# Side-chain swaps in a minibinder against a Gallibacterium copper homeostasis protein

The site on this copper homeostasis protein from Gallibacterium posed a problem of mixed chemistry. Acidic and polar side chains lay among aromatic rings and small hydrophobic patches, many on loops, and a helical minibinder of 85 residues had to accommodate them all.

Target sequence, possibly a single domain: MKKLNYLFALLAAGTLIGCQQTTTATDNHAAVVGQYQGTLPCADCEGIKTSLSLNEDKSFNLTSEYLGKKDATFTENGIYTIANQVITLNTPASGEKSYYKITPKGLAVSDEQGTINSGENAADYILQKQ

Starting binder: VRRSRRYRRFLRRFRRLRRRFRKLKKFDPFMFFLAYRKLKKYGYDPNKSAEENFEIMFDNYGSKMSDRQAYRYIRLMYLVELYLQ

Modelled complex:
Amino acid sequence: MKKLNYLFALLAAGTLIGCQQTTTATDNHAAVVGQYQGTLPCADCEGIKTSLSLNEDKSFNLTSEYLGKKDATFTENGIYTIANQVITLNTPASGEKSYYKITPKGLAVSDEQGTINSGENAADYILQKQ
Amino acid sequence: VRRSRRYRRFLRRFRRLRRRFRKLKKFDPFMFFLAYRKLKKYGYDPNKSAEENFEIMFDNYGSKMSDRQAYRYIRLMYLVELYLQ
Repeated sequence: MKKLNYLFALLAAGTLIGCQQTTTATDNHAAVVGQYQGTLPCADCEGIKTSLSLNEDKSFNLTSEYLGKKDATFTENGIYTIANQVITLNTPASGEKSYYKITPKGLAVSDEQGTINSGENAADYILQKQ
Repeated sequence: VRRSRRYRRFLRRFRRLRRRFRKLKKFDPFMFFLAYRKLKKYGYDPNKSAEENFEIMFDNYGSKMSDRQAYRYIRLMYLVELYLQ
């Protein structure tokens, strides 16, 4: 059994739930400005304590602490953009991008297309506004 | 085909992670999905060895990233490798 193919099929099926999208991508970024926190799942540690600041000037600050690991707190900053209810964090130093879908419950970790965890663990991937 | 000190440091760290952790603490198909999509953008090939994939990642991006970012990518490669075994 190929785990890779099985996983893609499961995730693809889950992403079609709740196809009604009522919030436009042009909603003002002032609504998302603020501080967000959550502890995200970690495959080889106890969790990733995550703090995200979305600033008025479209800058962001992101701190990730890998719980139970030494010297495993990282801070990043850069510019964020919003399109199609997806926040993109651009980290100029690395060229790395990260994505969060805007949801009623907070910012959900997503891929670039806004695909979120829609299963039983969906709440584990939410950064809640403080 | 001599590699830099930075390459050898990160290769040693990658190998240490593989030896130390032989099973995932928490399985989550969504976590794997996100990690795999990111690695694919950097040339990850599940049909190649762990060492081959480390070299692909390092040649394409490792020398351009900060040490902090390269460390995080090494962990993603390790997690994907563990899951695919």

All structures were computed, and every outcome reflects a prediction of the interface rather than a measured affinity. Each mutant was built on the running best and compared with it. Residues belong to the binder unless marked as the target's.

## Y42F and R68Q

Y42 in helix 2 grazed target E96, and R68 in helix 4 rested against target F74. With both swaps, predicted affinity was essentially unchanged, so neither was kept. F42 made no lasting contact, while Q68 still met target F74, suggesting that this packing needed no positive charge.

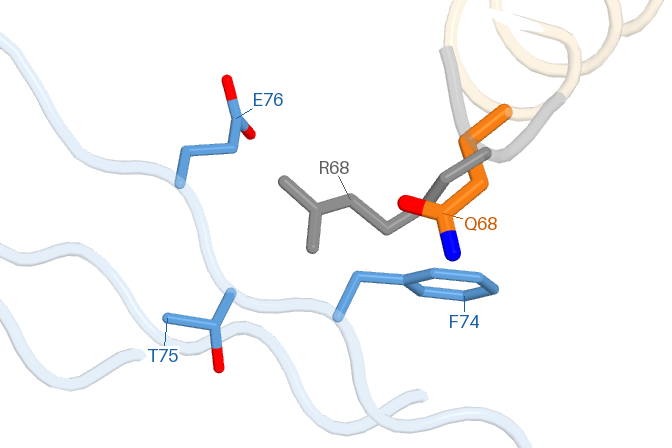
R68Q near target F74 and E76, with the old side chain gray, the new one orange and target residues blue. Here and below, any dashes link polar atoms that lie close in one sampled model; some don't hold up in repeat predictions, and the text doesn't count them.

## R75Y

R75 in helix 4 formed a salt bridge with target D44. The tyrosine mutant came out level in the prediction and was set aside. Y75 packed against and hydrogen-bonded to target D44 and also bonded to the backbone of target A43, perhaps compensating for the lost charge pair.

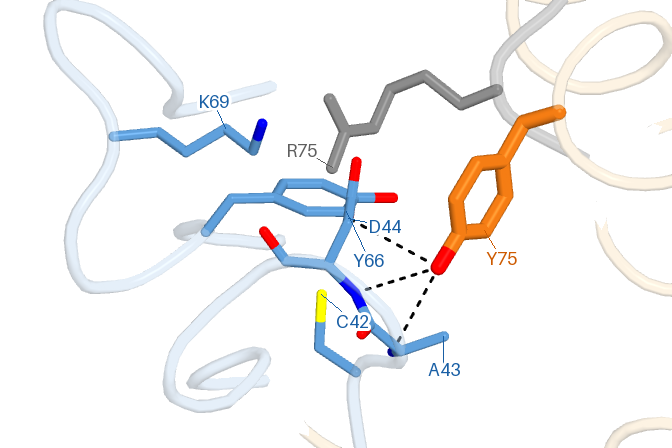
R75Y with target A43, D44, Y66 and K69.

## Y78A

Y78 in helix 4 had no persistent contact with the target. Predicted affinity increased with alanine, and this mutant became the running best. A78 made no contact either, but L24 now met target A43 and L34 met target S110, while K25, K26 and L79 lost their contacts with target A43. Removing the ring may have let the binder settle differently.

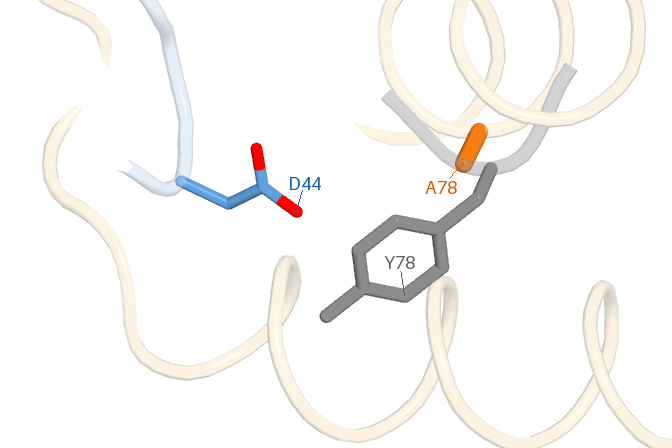
Y78A with target D44.

## D28N and R37S

The loop residue D28 hydrogen-bonded to target N117 and Y125 and packed against the latter, while R37 in helix 2 paired with target D111 and E112. The double mutant came out behind in the prediction. N28 kept only the bond to target Y125, and S37 had no steady partner. Either loss could have been responsible.

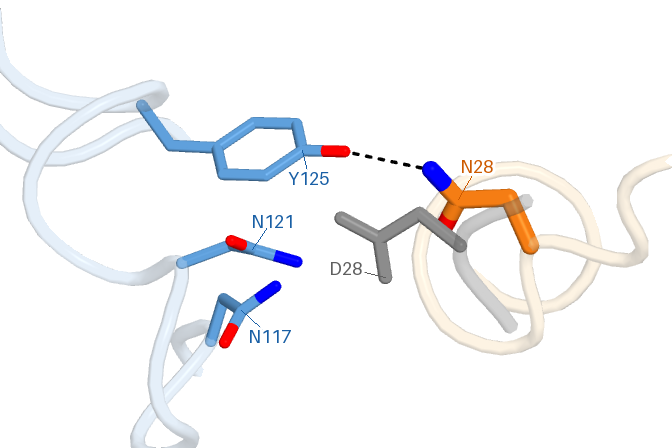
D28N with target N117, N121 and Y125.

## R75E

In the running best, R75 bridged to target D44 and leaned on target Y66. Reversing its charge made no appreciable difference to predicted affinity, and the arginine stayed. E75 lay close to the like charge of target D44 but hydrogen-bonded to the backbone of target A43. R13 picked up a salt bridge to target D44, which may have offset the repulsion.

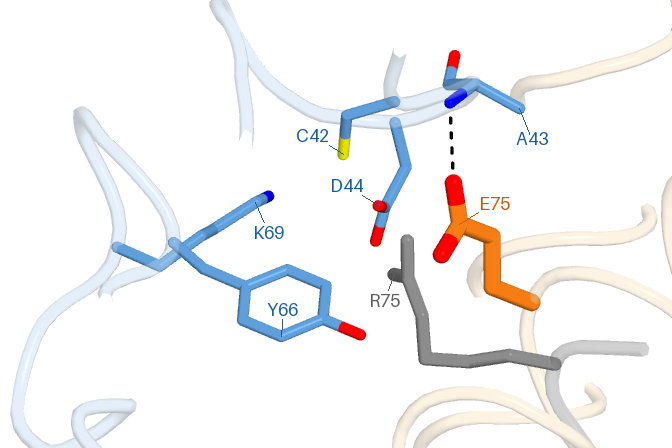
R75E with target A43, D44, Y66 and K69.

## L34F

L34 in helix 2 lay against target S110 and D111. Phenylalanine put the mutant far behind in the prediction. No reliable binding arrangement emerged, so new contacts could not be assigned. The position may have depended on leucine's particular size and shape.

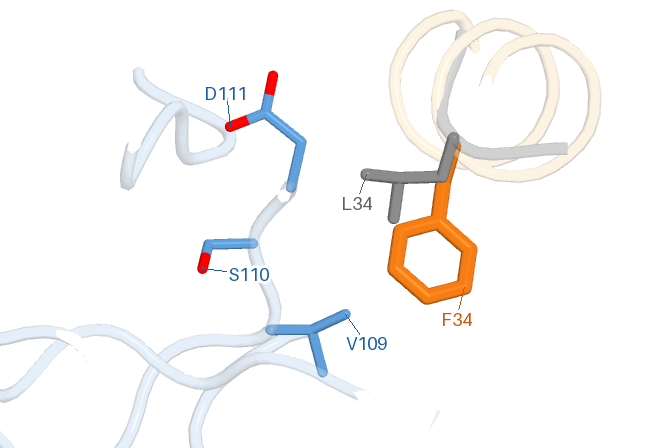
L34F, overlaid on the earlier design's pose, with target V109, S110 and D111.

## R68L

R68 packed against target F74. Predicted affinity held steady with leucine, and the running best stood. L68 touched target F74 and E76. Arginine, glutamine and leucine all offer an aliphatic stretch to an aromatic ring, which may have been all this position required.

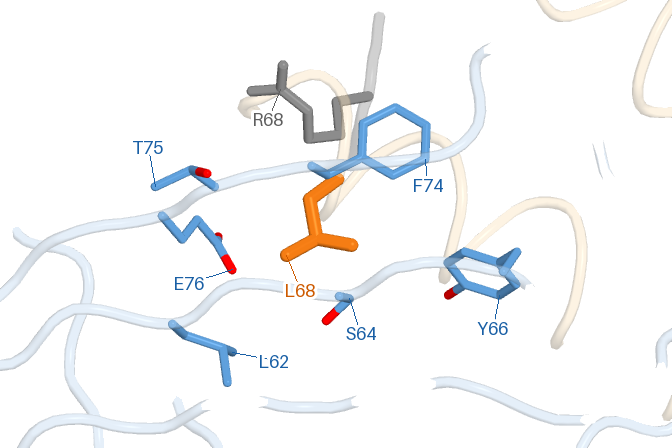
R68L with target Y66, F74 and E76.

## F30H

F30 in helix 2 nestled against target I116, N117 and Y125. Predicted affinity decreased sharply with histidine, and the model could not place the binder with confidence. The smaller, more polar ring was probably a poor match for the isoleucine and tyrosine of this patch.

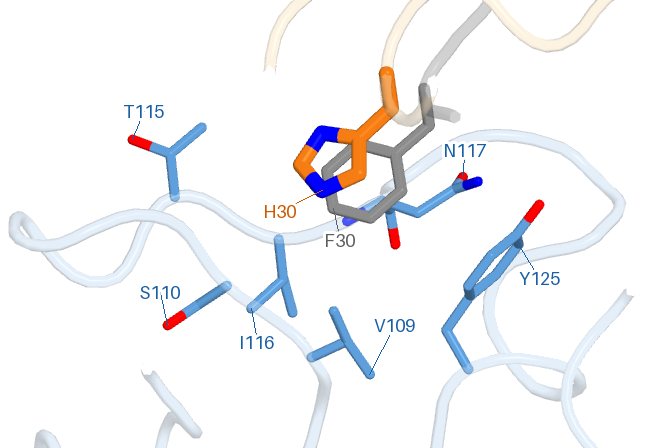
F30H with target I116, N117 and Y125.

## L34E

This swap put glutamate where L34 contacted target S110 and D111. The mutant fell far behind in the prediction, again without a dependable pose. A carboxylate beside target D111 could have been repelled, but since phenylalanine also fared badly, the shared explanation was more likely the loss of leucine's hydrophobic fit.

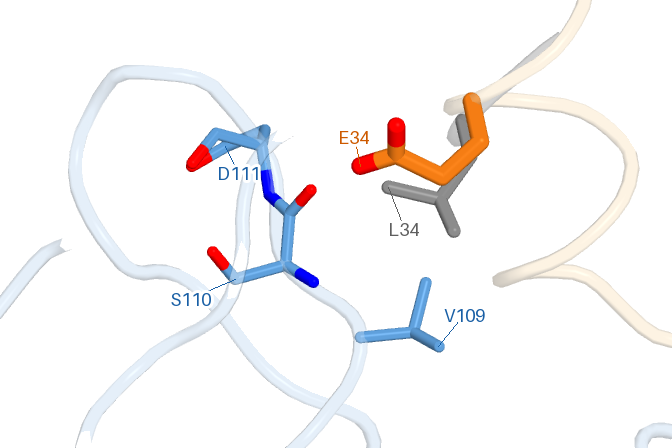
L34E with target V109, S110 and D111.

## M31F

M31 in helix 2 lay across target P41, C42 and A43. With phenylalanine, predicted affinity decreased. F31 only brushed target P41 and Y125, although F27 moved against target P41 and C42. Flexible methionine apparently followed this loop better than a rigid ring could.

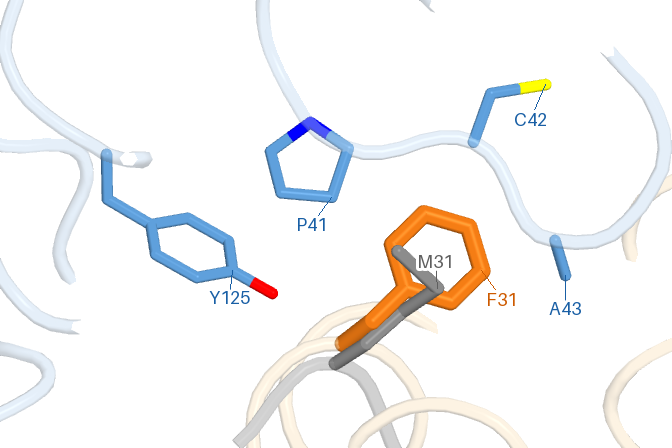
M31F with target P41, C42, A43 and Y125.

## L17F

L17 in helix 1 made only glancing contact with target D44. The phenylalanine mutant finished about even in the prediction and was not retained. F17 found no stable partner, consistent with a position at the margin of the interface.

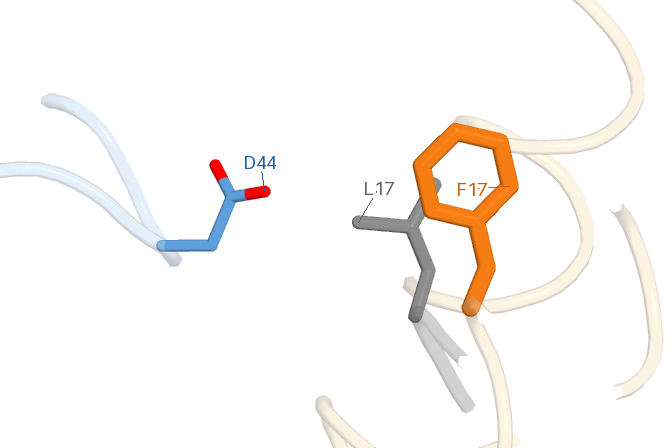
L17F with target D44.

## Y71E

Y71 in helix 4 made no sustained contact with the target. The glutamate mutant came out ahead in the prediction and became the running best, now carrying Y78A and Y71E. E71 did not engage the target either, and R75 lost its packing against target Y66. The contacts did not explain the gain.

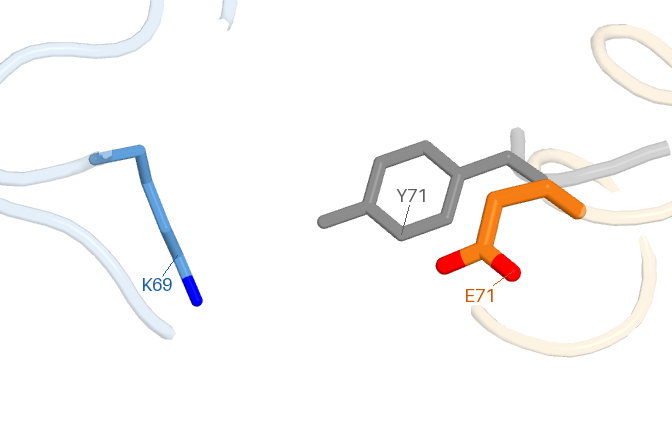
Y71E with target K69.

## D28I

D28 still hydrogen-bonded to target N117 and Y125. Isoleucine brought a decrease in predicted affinity. Unable to make those bonds, I28 packed against target P41 and A43, while M31 lost its hold on that same loop. The swap seemed to sacrifice a polar anchor and displace a useful hydrophobic contact.

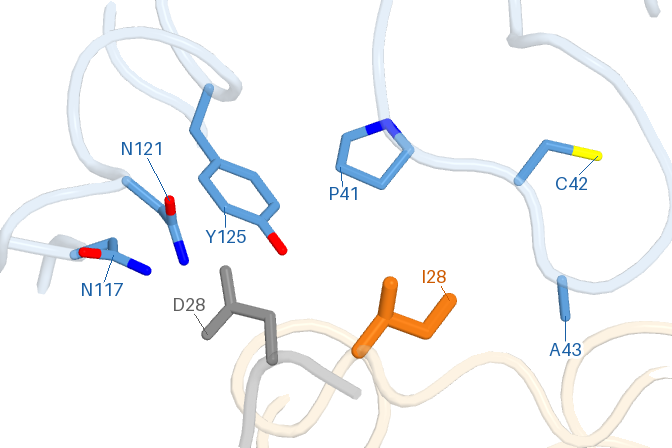
D28I with target P41, A43, N117 and Y125.

## R37E and R72K

R37 formed salt bridges with target D111 and E112, as R72 in helix 4 did with target E76 and E96. Predicted affinity increased, and both swaps entered the running best. E37 had no steady contact, and K72 kept only the bridge to target E96. Meanwhile, F27 reached target P41 and D28 gained a hydrogen bond to target N121. These additions may have outweighed the lost charge pairs, though neither swap could be credited individually.

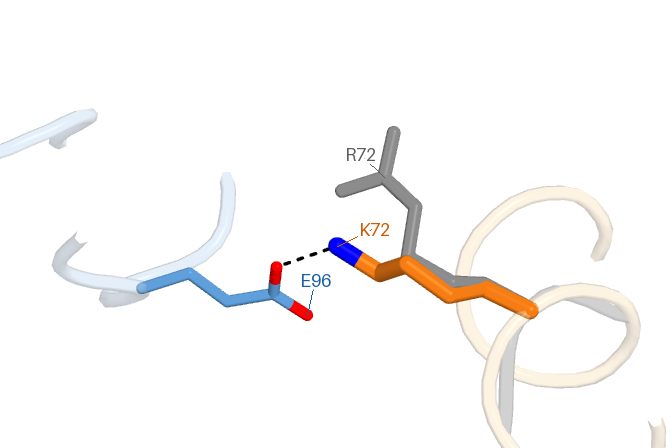
R72K with target E96, the old binder overlaid on the new pose.

## Q69D

Q69 in helix 4 hydrogen-bonded to target E96 and to the backbone of target S94. Aspartate left the mutant far behind in the prediction. D69 scarcely reached target S94, and the contacts just gained by F27 and D28 disappeared. Shorter than glutamine and normally unable to donate a hydrogen bond, aspartate probably could not satisfy these partners, and its charge may have repelled target E96.

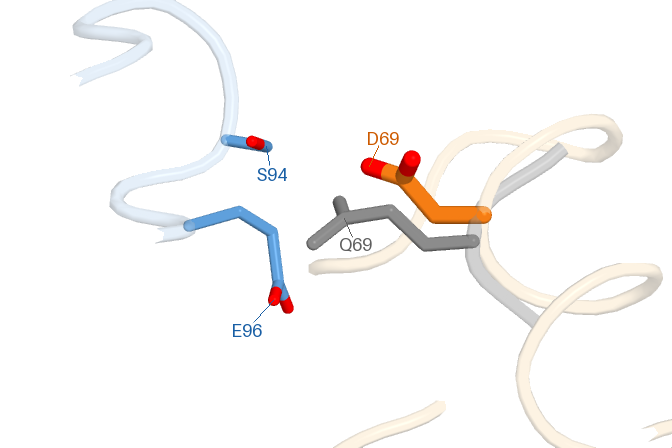
Q69D with target S94 and E96.

## L24V and L76M

The loop residue L24 packed against target D44, whereas L76 in helix 4 had no regular target contact. Together the swaps caused a large decrease in predicted affinity. The binder shifted, V24 only skimmed target A43, and M76 remained unengaged. The bond from Q69 to target E96 was also lost. Either valine's shorter reach or altered packing within the binder could have driven the shift.

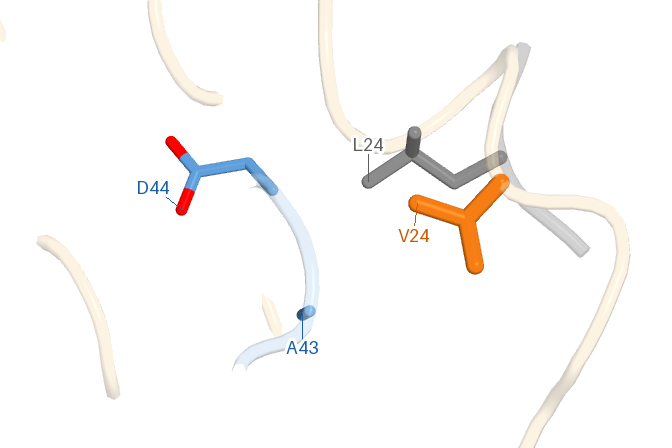
L24V with target A43 and D44.

## Y42F and Q69D

Y42 lightly touched target E96, while Q69 bonded to that residue and to the backbone of target S94. This mutant came out far behind in the prediction. F42 had no lasting contact, and D69 lost both bonds. Q69D alone had produced a large decrease, so it could have accounted for this one.

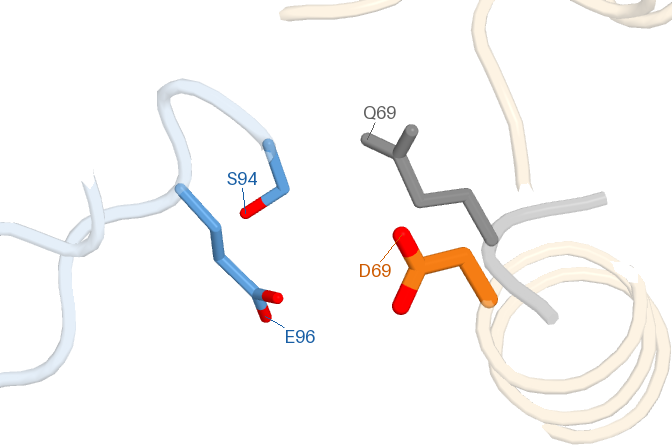
Q69D with target S94 and E96.

## Y42F

Here the swap at Y42, on the fringe of target E96, was made alone. Predicted affinity decreased. F42 made no steady contact, and D28 lost its bond to target N121. The tyrosine hydroxyl may have helped indirectly, but the contacts did not explain why its removal had been tolerated alongside R68Q in the starting design.

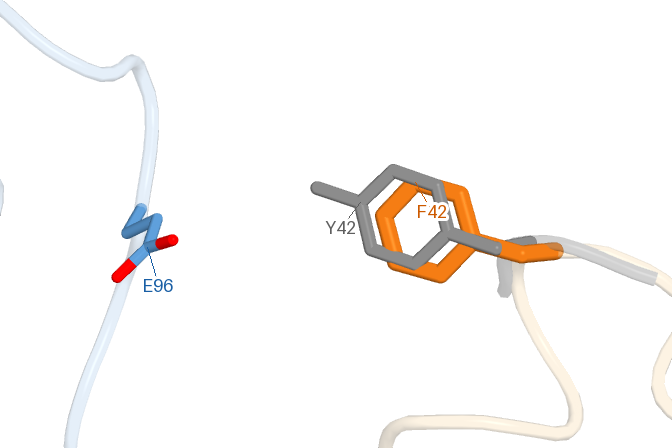
Y42F with target E96.

## The final design and the target's preferences

The overall best carried R37E, Y71E, R72K and Y78A. It came out far ahead of the start in the prediction, with a confidently modelled interface.

Final binder: VRRSRRYRRFLRRFRRLRRRFRKLKKFDPFMFFLAYEKLKKYGYDPNKSAEENFEIMFDNYGSKMSDRQAEKYIRLMALVELYLQ

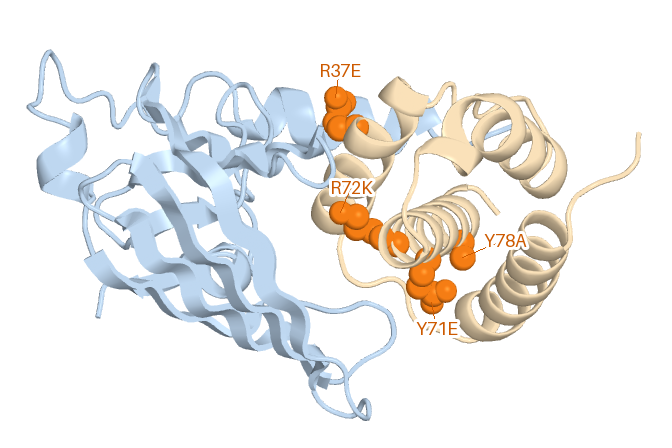
The final complex, with the target pale blue, the binder pale orange and side chains differing from the start as orange spheres.

The predictions favored a hydrophobic ring at binder position 30 against target I116 and Y125, flexible methionine at 31 across target P41 to A43, and leucine at 34, even though its direct contacts came and went. They also favored aspartate at 28, bonding to target N117, N121 and Y125. Around target E96, the preferred set was a hydrogen-bond donor with glutamine's reach at 69, a basic residue at 72 and tyrosine at 42, with Y73 adding a further bond.

Positions 17, 68 and 75 were permissive, and individual salt bridges often appeared dispensable. Replacing the non-contacting tyrosines at 71 and 78 with glutamate and alanine, respectively, increased predicted affinity. The swaps to avoid, by these predictions, were a polar ring at 30, a rigid ring at 31, a ring or acid at 34, a hydrophobic side chain at 28, a short acid at 69, and L24V combined with L76M.